# Shaping a minibinder to a TraR/DksA family regulator

The binder covers a mostly helical surface of a TraR/DksA family transcriptional regulator from Kribbella, where hydrophobic side chains lie among many charged ones. It is a minibinder of 78 residues that reaches this surface with three helices and a loop.

Target sequence: MTTDVGRTQHASEPEARQRLEHERNSRLTQLRAIEDGAPHTEDELQPAHTASIQRVLEEIDSAGQRLAHGSYGTCKRCRRAVPVERLEILPYVALCVACQERAI

Starting binder: SSAEEEARKYKKMMEELERRLEKAKKDDDVEEAKNVIRQLADLGEGMGGDFDNPTYRKVESLAMKGFSFVFEYEAKNN

This is the structural model for those sequences.
């Protein structure tokens, strides 16, 4: 028995999955509420609200894929770690602050 | 007119979030600053990441200022 086990369960992976799941459910609830309230009046949903929620759901799903494939928390542009503080606030982001700023 | 109304709505939302962020920073209310960052990020996603849109660029700039405040606050309080 000489297995060099630097392997432990990644404590942050279950937390990240839980945060992503929570964010997803929150946005699905928002989207359903908007869709239930709008379609038959002059007050139909503003495209910005629906588009915002749909885009966030896409980013959450993409982050879930990165989590499943082991690349979660790595900036997809520069490959450095995304600060944990950023991921705690926005669990679906794919870029560190510097790369997001450069994209501006 | 729908596109113009949408742009005005995004700008109004961005301006309110700017006000909330400045208040949170003045009050040292880090949890409110985090909430504003989340809403700024959601707003930016709804704009499709359009870097030619000056409102989008300001939304991203405000979010970065928010992150700077939060990081500085937590460095002082750790």
């Amino acid at each position: 028995m000489t297995t060099d086990v630097g392997r432990t369960q990644h404590a942050s992976e279950p937390e990240a999955r839980q945060r992503l799941e929570h964010e997803r459910n929150s946005r699905l609830t928002q989207l359903r509420a908007i869709e239930d309230g709008a379609p038959h009046t002059e007050d139909e949903l503003q495209p910005a609200h629906t588009a915002s929620i749909q885009r966030v759901l896409e980013e959450i799903d993409s982050a879930g894929q990165r989590l499943a494939h082991g690349s979660y928390g790595t900036c997809k542009r520069c490959r450095r770690a995304v600060p944990v503080e950023r991921l705690e606030i926005l669990p679906y982001v794919a870029l560190c602050v510097a790369c997001q700023e450069r994209a501006i | 007119s729908s596109a113009e109304e949408e742009a005005r709505k995004y700008k109004k939302m961005m301006e309110e979030l700017e006000r909330r962020l400045e208040k949170a920073k003045k009050d040292d209310d880090v949890e409110e600053a985090k909430n504003v960052i989340r809403q700024l990020a959601d707003l930016g996603e709804g704009m499709g990441g359009d870097f030619d849109n000056p409102t989008y660029r300001k939304v991203e700039s405000l979010a970065m200022k928010g992150f700077s405040f939060v990081f500085e606050y937590e460095a002082k309080n750790n």

All structures and binding outcomes here come from computation, not experiment. Mutations always refer to the binder, and each mutant is compared with the parent sequence, the best design up to that point.

## Helix 2 and its neighbours

The first mutant combines A41S and E45F. Binder A41 rests on target L90, while binder E45 lies against target V56, close to the like charge of E59. Predicted affinity increases, and this becomes the parent sequence. The serine keeps the L90 contact and hydrogen-bonds to target Y92, and the phenylalanine covers target V56, E59 and Y92. Replacing a repelled charge with a broad ring probably helps, although the two mutations share the credit.

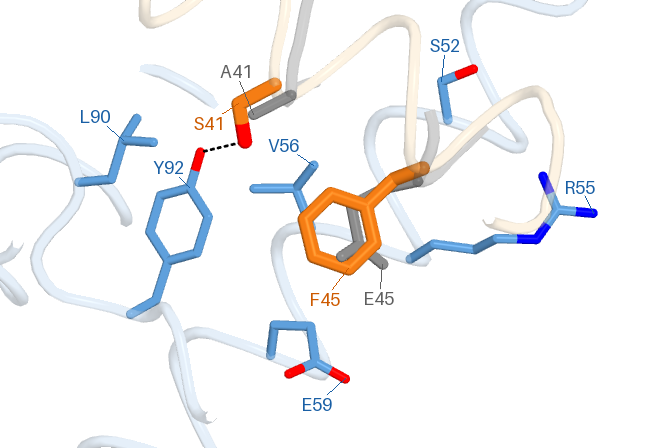
E45F and A41S beside target V56, E59, L90 and Y92, with old side chains in gray, new ones in orange and target residues in blue. Dashes in these pictures mark polar contacts in a single prediction; the text goes by what most predictions agree on, which may be fewer bonds.

On helix 3, E60M changes a residue that grazes target Q100, and F71E replaces a ring lying on target E85. The modelled interaction gets weaker. The methionine still only grazes Q100, the new glutamate finds no lasting partner, and binder V70 loses target I89. An acid is probably a poor substitute for a ring next to E85.

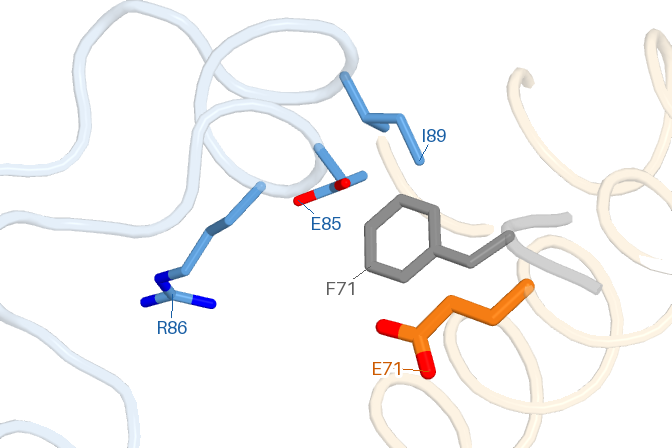
F71E with target E85, R86 and I89.

M13L and V70Y alter residues that touch target L45 and I89, respectively. Predicted binding is essentially unchanged, so the parent sequence stays. The leucine keeps L45, and the tyrosine adds packing on target E85 and a hydrogen bond to E88. Added contacts evidently need not bring a predicted gain.

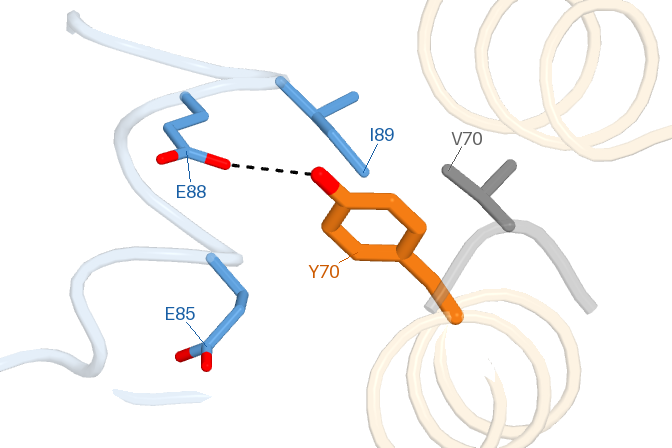
V70Y with target E85, E88 and I89.

Next come K9L, at a lysine that brushes target E44 and P47, and G46M, at a glycine just within reach of target S52 and R55. The modelled interaction gets much stronger, and both mutations are carried forward. Both new side chains meet target L45, and the methionine also lies along target H49 and S52. It plausibly fills space that glycine leaves empty, building a hydrophobic cluster around L45.

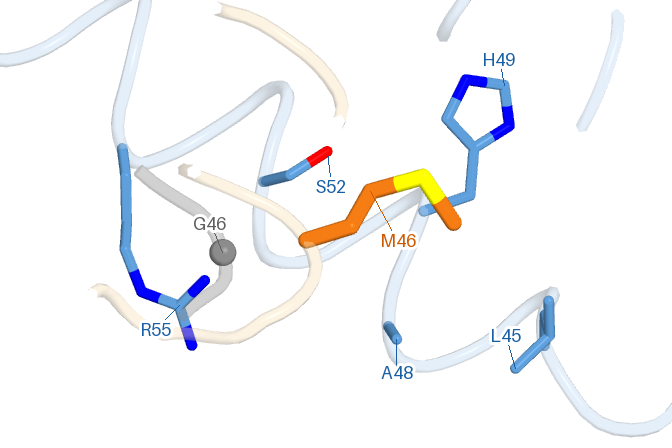
G46M with target L45, H49, S52 and R55.

F45D replaces the ring that now spans target S52, R55, V56, E59 and Y92, and E60K reverses a charge resting on target I104. Together they are expected to hurt. The aspartate retains only a backbone hydrogen bond to target R55, the lysine skims target Q100 and E101, and binder S41 loses its bond to target Y92. A short acid seems unable to cover this patch.

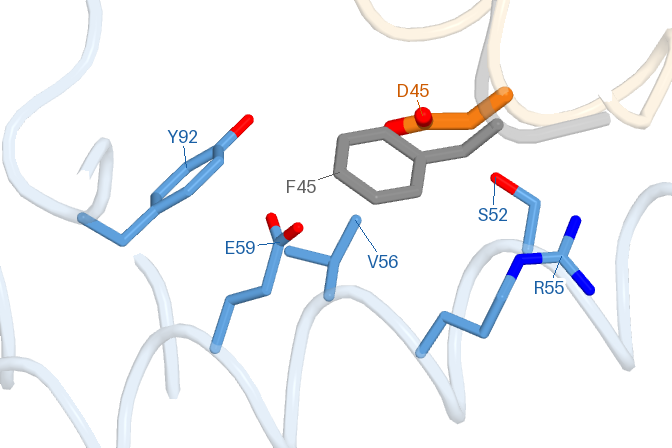
F45D with target S52, R55, V56, E59 and Y92.

## The patches around target I89 and L45

R38N and R57V remove two arginines. Binder R38 lies on target I89 and hydrogen-bonds to its backbone, while binder R57 touches target I104. Predicted affinity decreases sharply. The mutant cannot be placed on the target with confidence, so its contacts are unknown. Lost reach at position 38 may matter, but R57V could also be responsible.

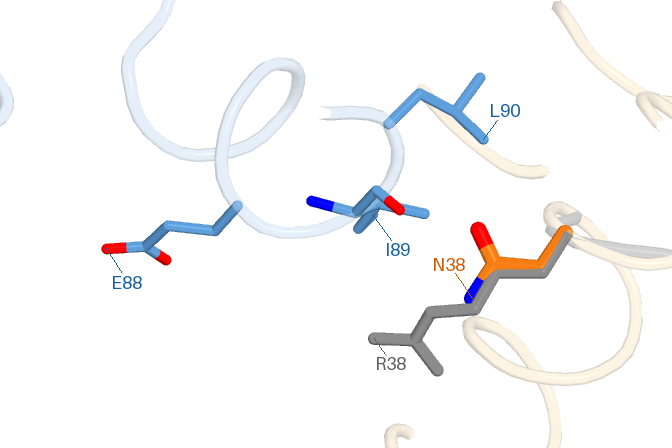
R38N near target E88, I89 and L90, with the mutant laid onto the parent's pose.

The following mutant carries Y10D, S41A, M46G and F51P. In the parent sequence, Y10 touches target L45, S41 meets target L90 and Y92, M46 covers target L45, H49 and S52, and F51 rests on target A103 and I104. Predicted binding is reduced. The aspartate has no steady partner, the alanine cannot bond to Y92, the glycine offers only backbone hydrogen bonds, and the proline hardly reaches the target. Binder E6 and L9 also leave target L45, suggesting that the cluster there comes apart.

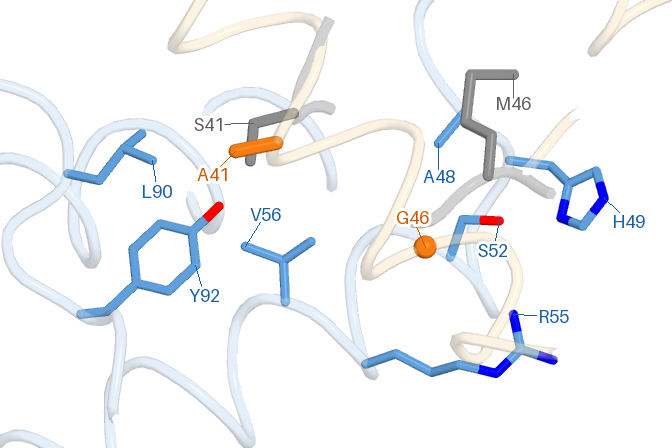
M46G and S41A with target H49, S52, R55, L90 and Y92.

E5R reverses a charge beside target E44, and F67V alters a ring set among target R86, I89, L90 and V97. The modelled interaction gets much weaker. Although the arginine forms a salt bridge with E44, the valine reaches only R86, and binder F71 loses target R86 and V97. The lost packing probably outweighs the new charge pair.

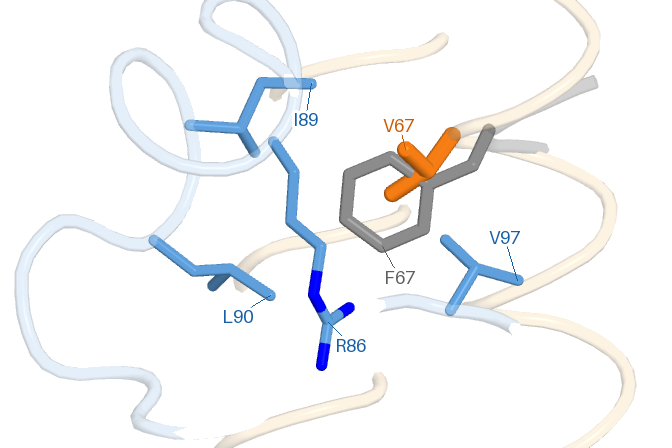
F67V with target R86, I89, L90 and V97.

E6I, L9R, G48E and F51T arrive together. Binder E6 and L9 both touch target L45, binder G48 grazes target R55, and binder F51 lies on target A103 and I104. Predicted affinity increases, making this the parent sequence. The isoleucine packs against target E44 and L45, while the arginine keeps L45 and forms a salt bridge with target D43. The glutamate still only grazes R55, and the threonine keeps I104. Helix 1 may now better match a leucine flanked by acids, though no single mutation is isolated.

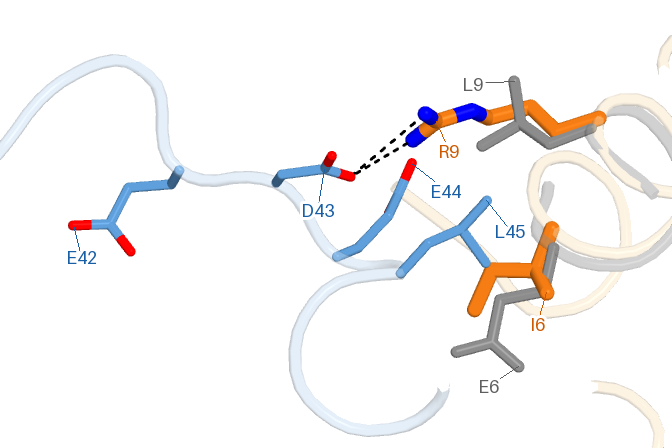
L9R and E6I with target D43, E44 and L45.

Y10M and E74H change residues resting on target L45 and E85, respectively. Predicted affinity holds roughly level, and neither is kept. Both replacements preserve those contacts, so these positions appear to allow some variety.

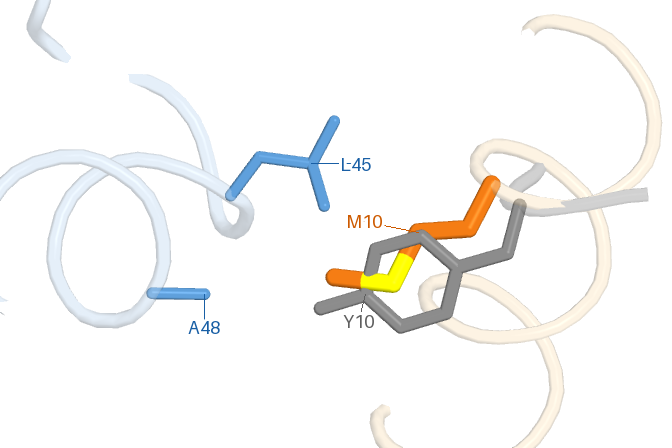
Y10M with target L45 and A48.

## Where helices 2 and 3 meet the target

One mutant joins R38V, D42Q, Y56N and F71Y. Beforehand, R38 touches target I89, D42 forms a salt bridge with target R27, Y56 meets target I104, and F71 sits among target P83, E85, R86 and V97. Predicted binding is greatly reduced. No reliable pose emerges, so the cause cannot be located. Shortening position 38 and neutralizing position 42 are both candidates.

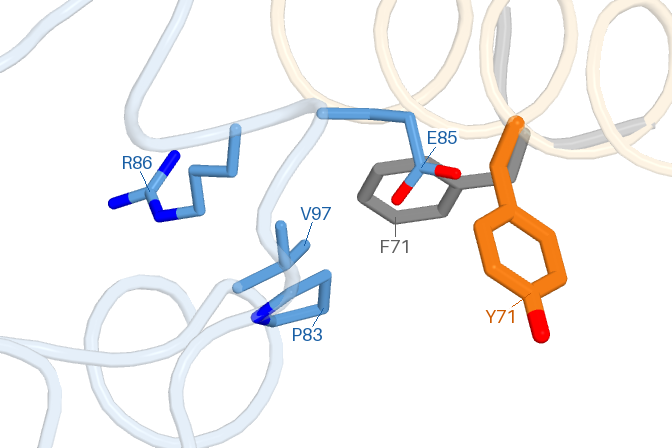
F71Y near target P83, E85, R86 and V97, with the mutant laid onto the parent's pose.

R38H and F71L revisit two of those positions, alongside R57K, at a residue now barely reaching target I104, and E74L, at one resting on target E85. The set is expected to hurt. The histidine touches target I89 and L90 and hydrogen-bonds to target E23, but the lysine has no steady contact and both leucines touch only E85. Losing the wide coverage of binder F71 is a plausible cost.

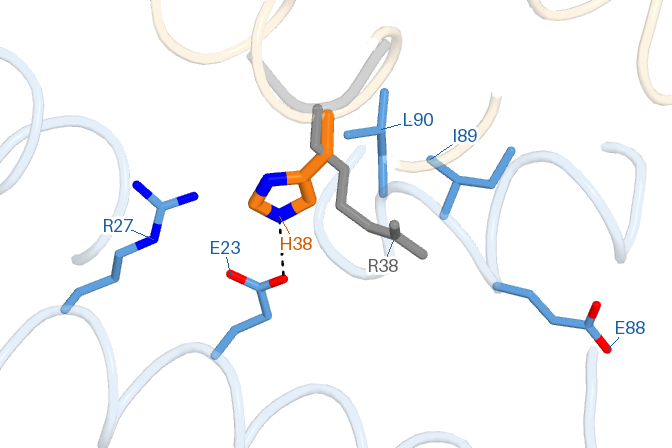
R38H with target E23, I89 and L90.

E5I removes the acid near target E44, and F67A removes the ring from target R86, I89, L90 and V97. Predicted affinity decreases steeply. The isoleucine packs on E44, but the alanine makes no lasting contact and binder F71 loses target V97. The ring at 67 thus seems both to fill its own site and to support its neighbour.

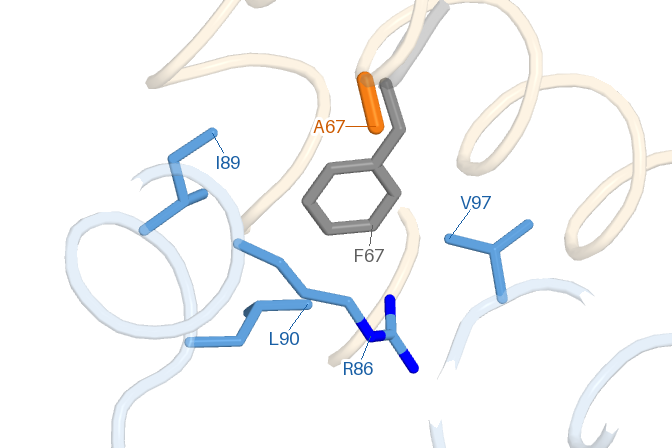
F67A with target R86, I89, L90 and V97.

S41A and M46G now appear without other mutations, at the serine bonded to target Y92 and the methionine lying on target L45, H49 and S52. The modelled interaction gets far weaker. The Y92 bond disappears, the glycine makes only a backbone hydrogen bond to target R55, and binder Y10 and F45 lose target L45 and S52, respectively. The pair matters in the model, probably through both its own contacts and those it supports, but the two effects cannot be separated.

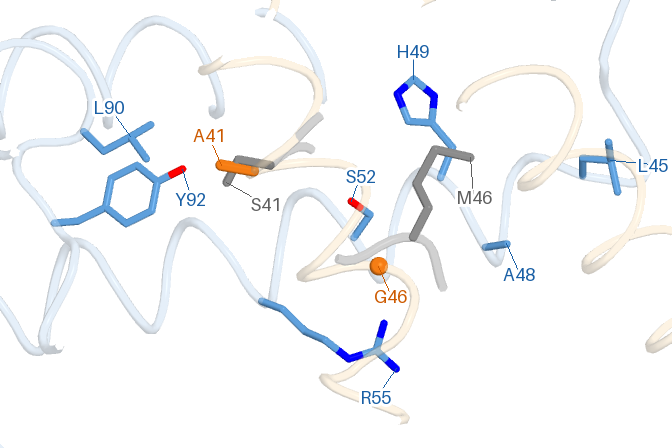
M46G and S41A with target L45, H49, S52, L90 and Y92.

## The acidic loop and the surface around target I89

E5R returns, this time with R9Q. Binder E5 is close to the like charge of target E44, and binder R9 pairs with target D43 while touching L45. Predicted binding is about the same, and the parent sequence is retained. The new arginine forms a salt bridge with E44, and the glutamine hydrogen-bonds to E44 and keeps L45. One charge pair may simply stand in for another.

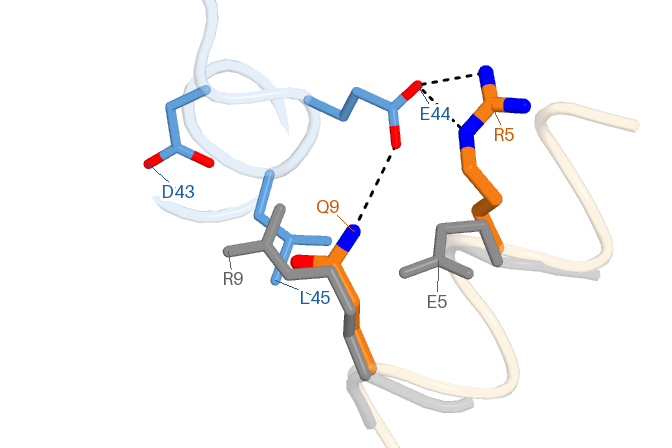
R9Q and E5R with target D43, E44 and L45.

K34R, F45I, R57F and F67L are combined next. Binder K34 touches target I89 and binder R57 grazes target I104, while the rings at 45 and 67 cover the target's V56 and I89 patches. Predicted affinity decreases. The arginine keeps I89 and the new phenylalanine packs on I104, but the isoleucine retains only target S52 and R55, and the leucine only target R86. Hydrophobicity alone seems not to replace the reach of these rings.

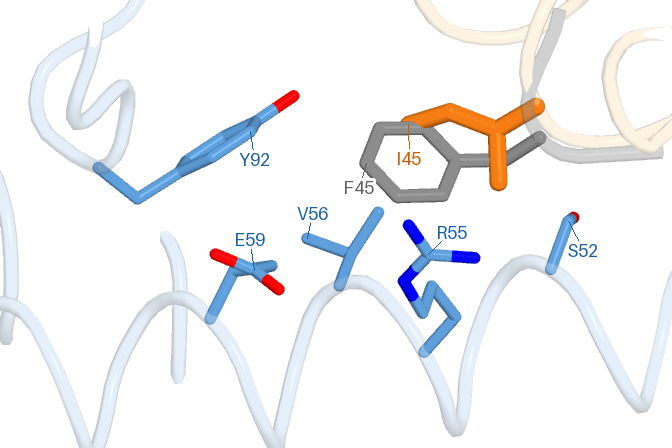
F45I with target S52, R55, V56, E59 and Y92.

R38A and F67I change two residues that share target I89, the ring also meeting target R86, L90 and V97. They are expected to hurt substantially. The alanine only skims I89 and L90, the isoleucine holds only R86, and binder F71 loses R86 and V97. Uncovering I89 from two sides is a likely reason.

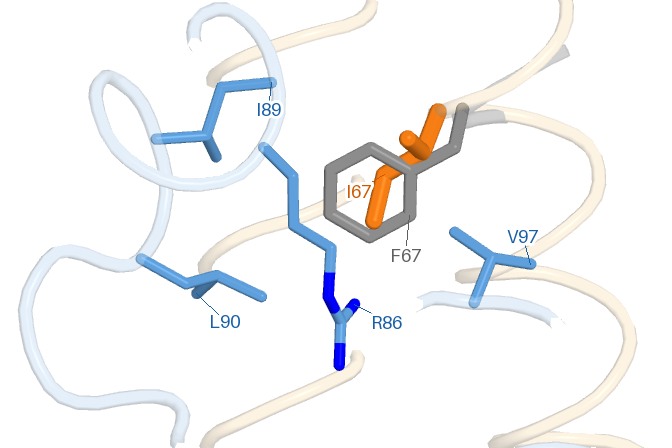
F67I with target R86, I89, L90 and V97.

M14E alters a residue with no steady target contact, and R38K alters the arginine on target I89. The modelled interaction is about as strong as before, so neither is adopted. The glutamate stays out of contact and the lysine still packs on I89, suggesting that another long, basic side chain can serve here.

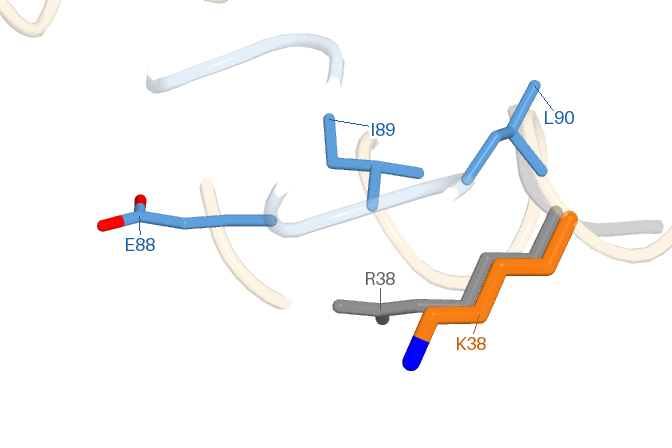
R38K with target E88, I89 and L90.

## What this target asks of a binder

The best design overall carries E6I, K9R, A41S, E45F, G46M, G48E and F51T. Its predicted binding is greatly improved over the start, and its modelled interface is confident.

Final binder: SSAEEIARRYKKMMEELERRLEKAKKDDDVEEAKNVIRQLSDLGFMMEGDTDNPTYRKVESLAMKGFSFVFEYEAKNN

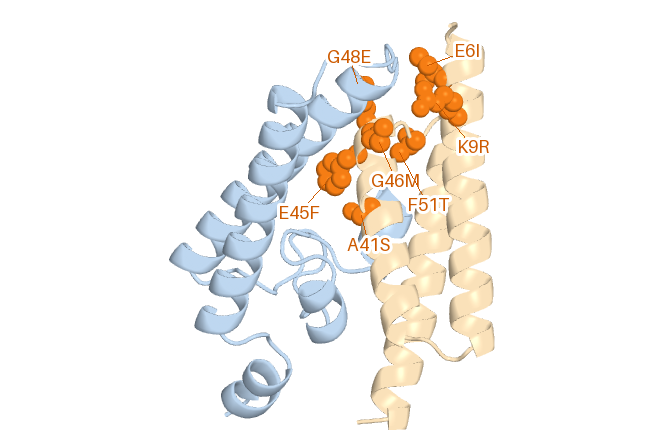
The final complex, with the target in pale blue, the binder in pale orange and side chains that differ from the start as orange spheres.

Because the mutations come in groups, the preferences at single positions are inferences. On helix 2, the predictions favor phenylalanine at 45 over target V56 and Y92, methionine at 46 along target L45, H49 and S52, and serine at 41 to hydrogen-bond to target Y92. They also favor a long, basic residue at 38 against target I89, and the design keeps binder D42 paired with target R27.

On helix 3, the predictions favor phenylalanines at 67 and 71, which together cover target P83, E85, R86, I89, L90 and V97. Helix 1 appears more tolerant, suiting side chains at 6, 9 and 10 that pack on target L45, with a basic residue nearby for target D43 or E44.

The changes to avoid, by these predictions, are smaller aliphatic residues in place of the rings at 45, 67 and 71, acids at 45 or 71, short side chains at 38, and the joint loss of S41 and M46. A new salt bridge at the edge is not expected to make up for lost packing in the centre.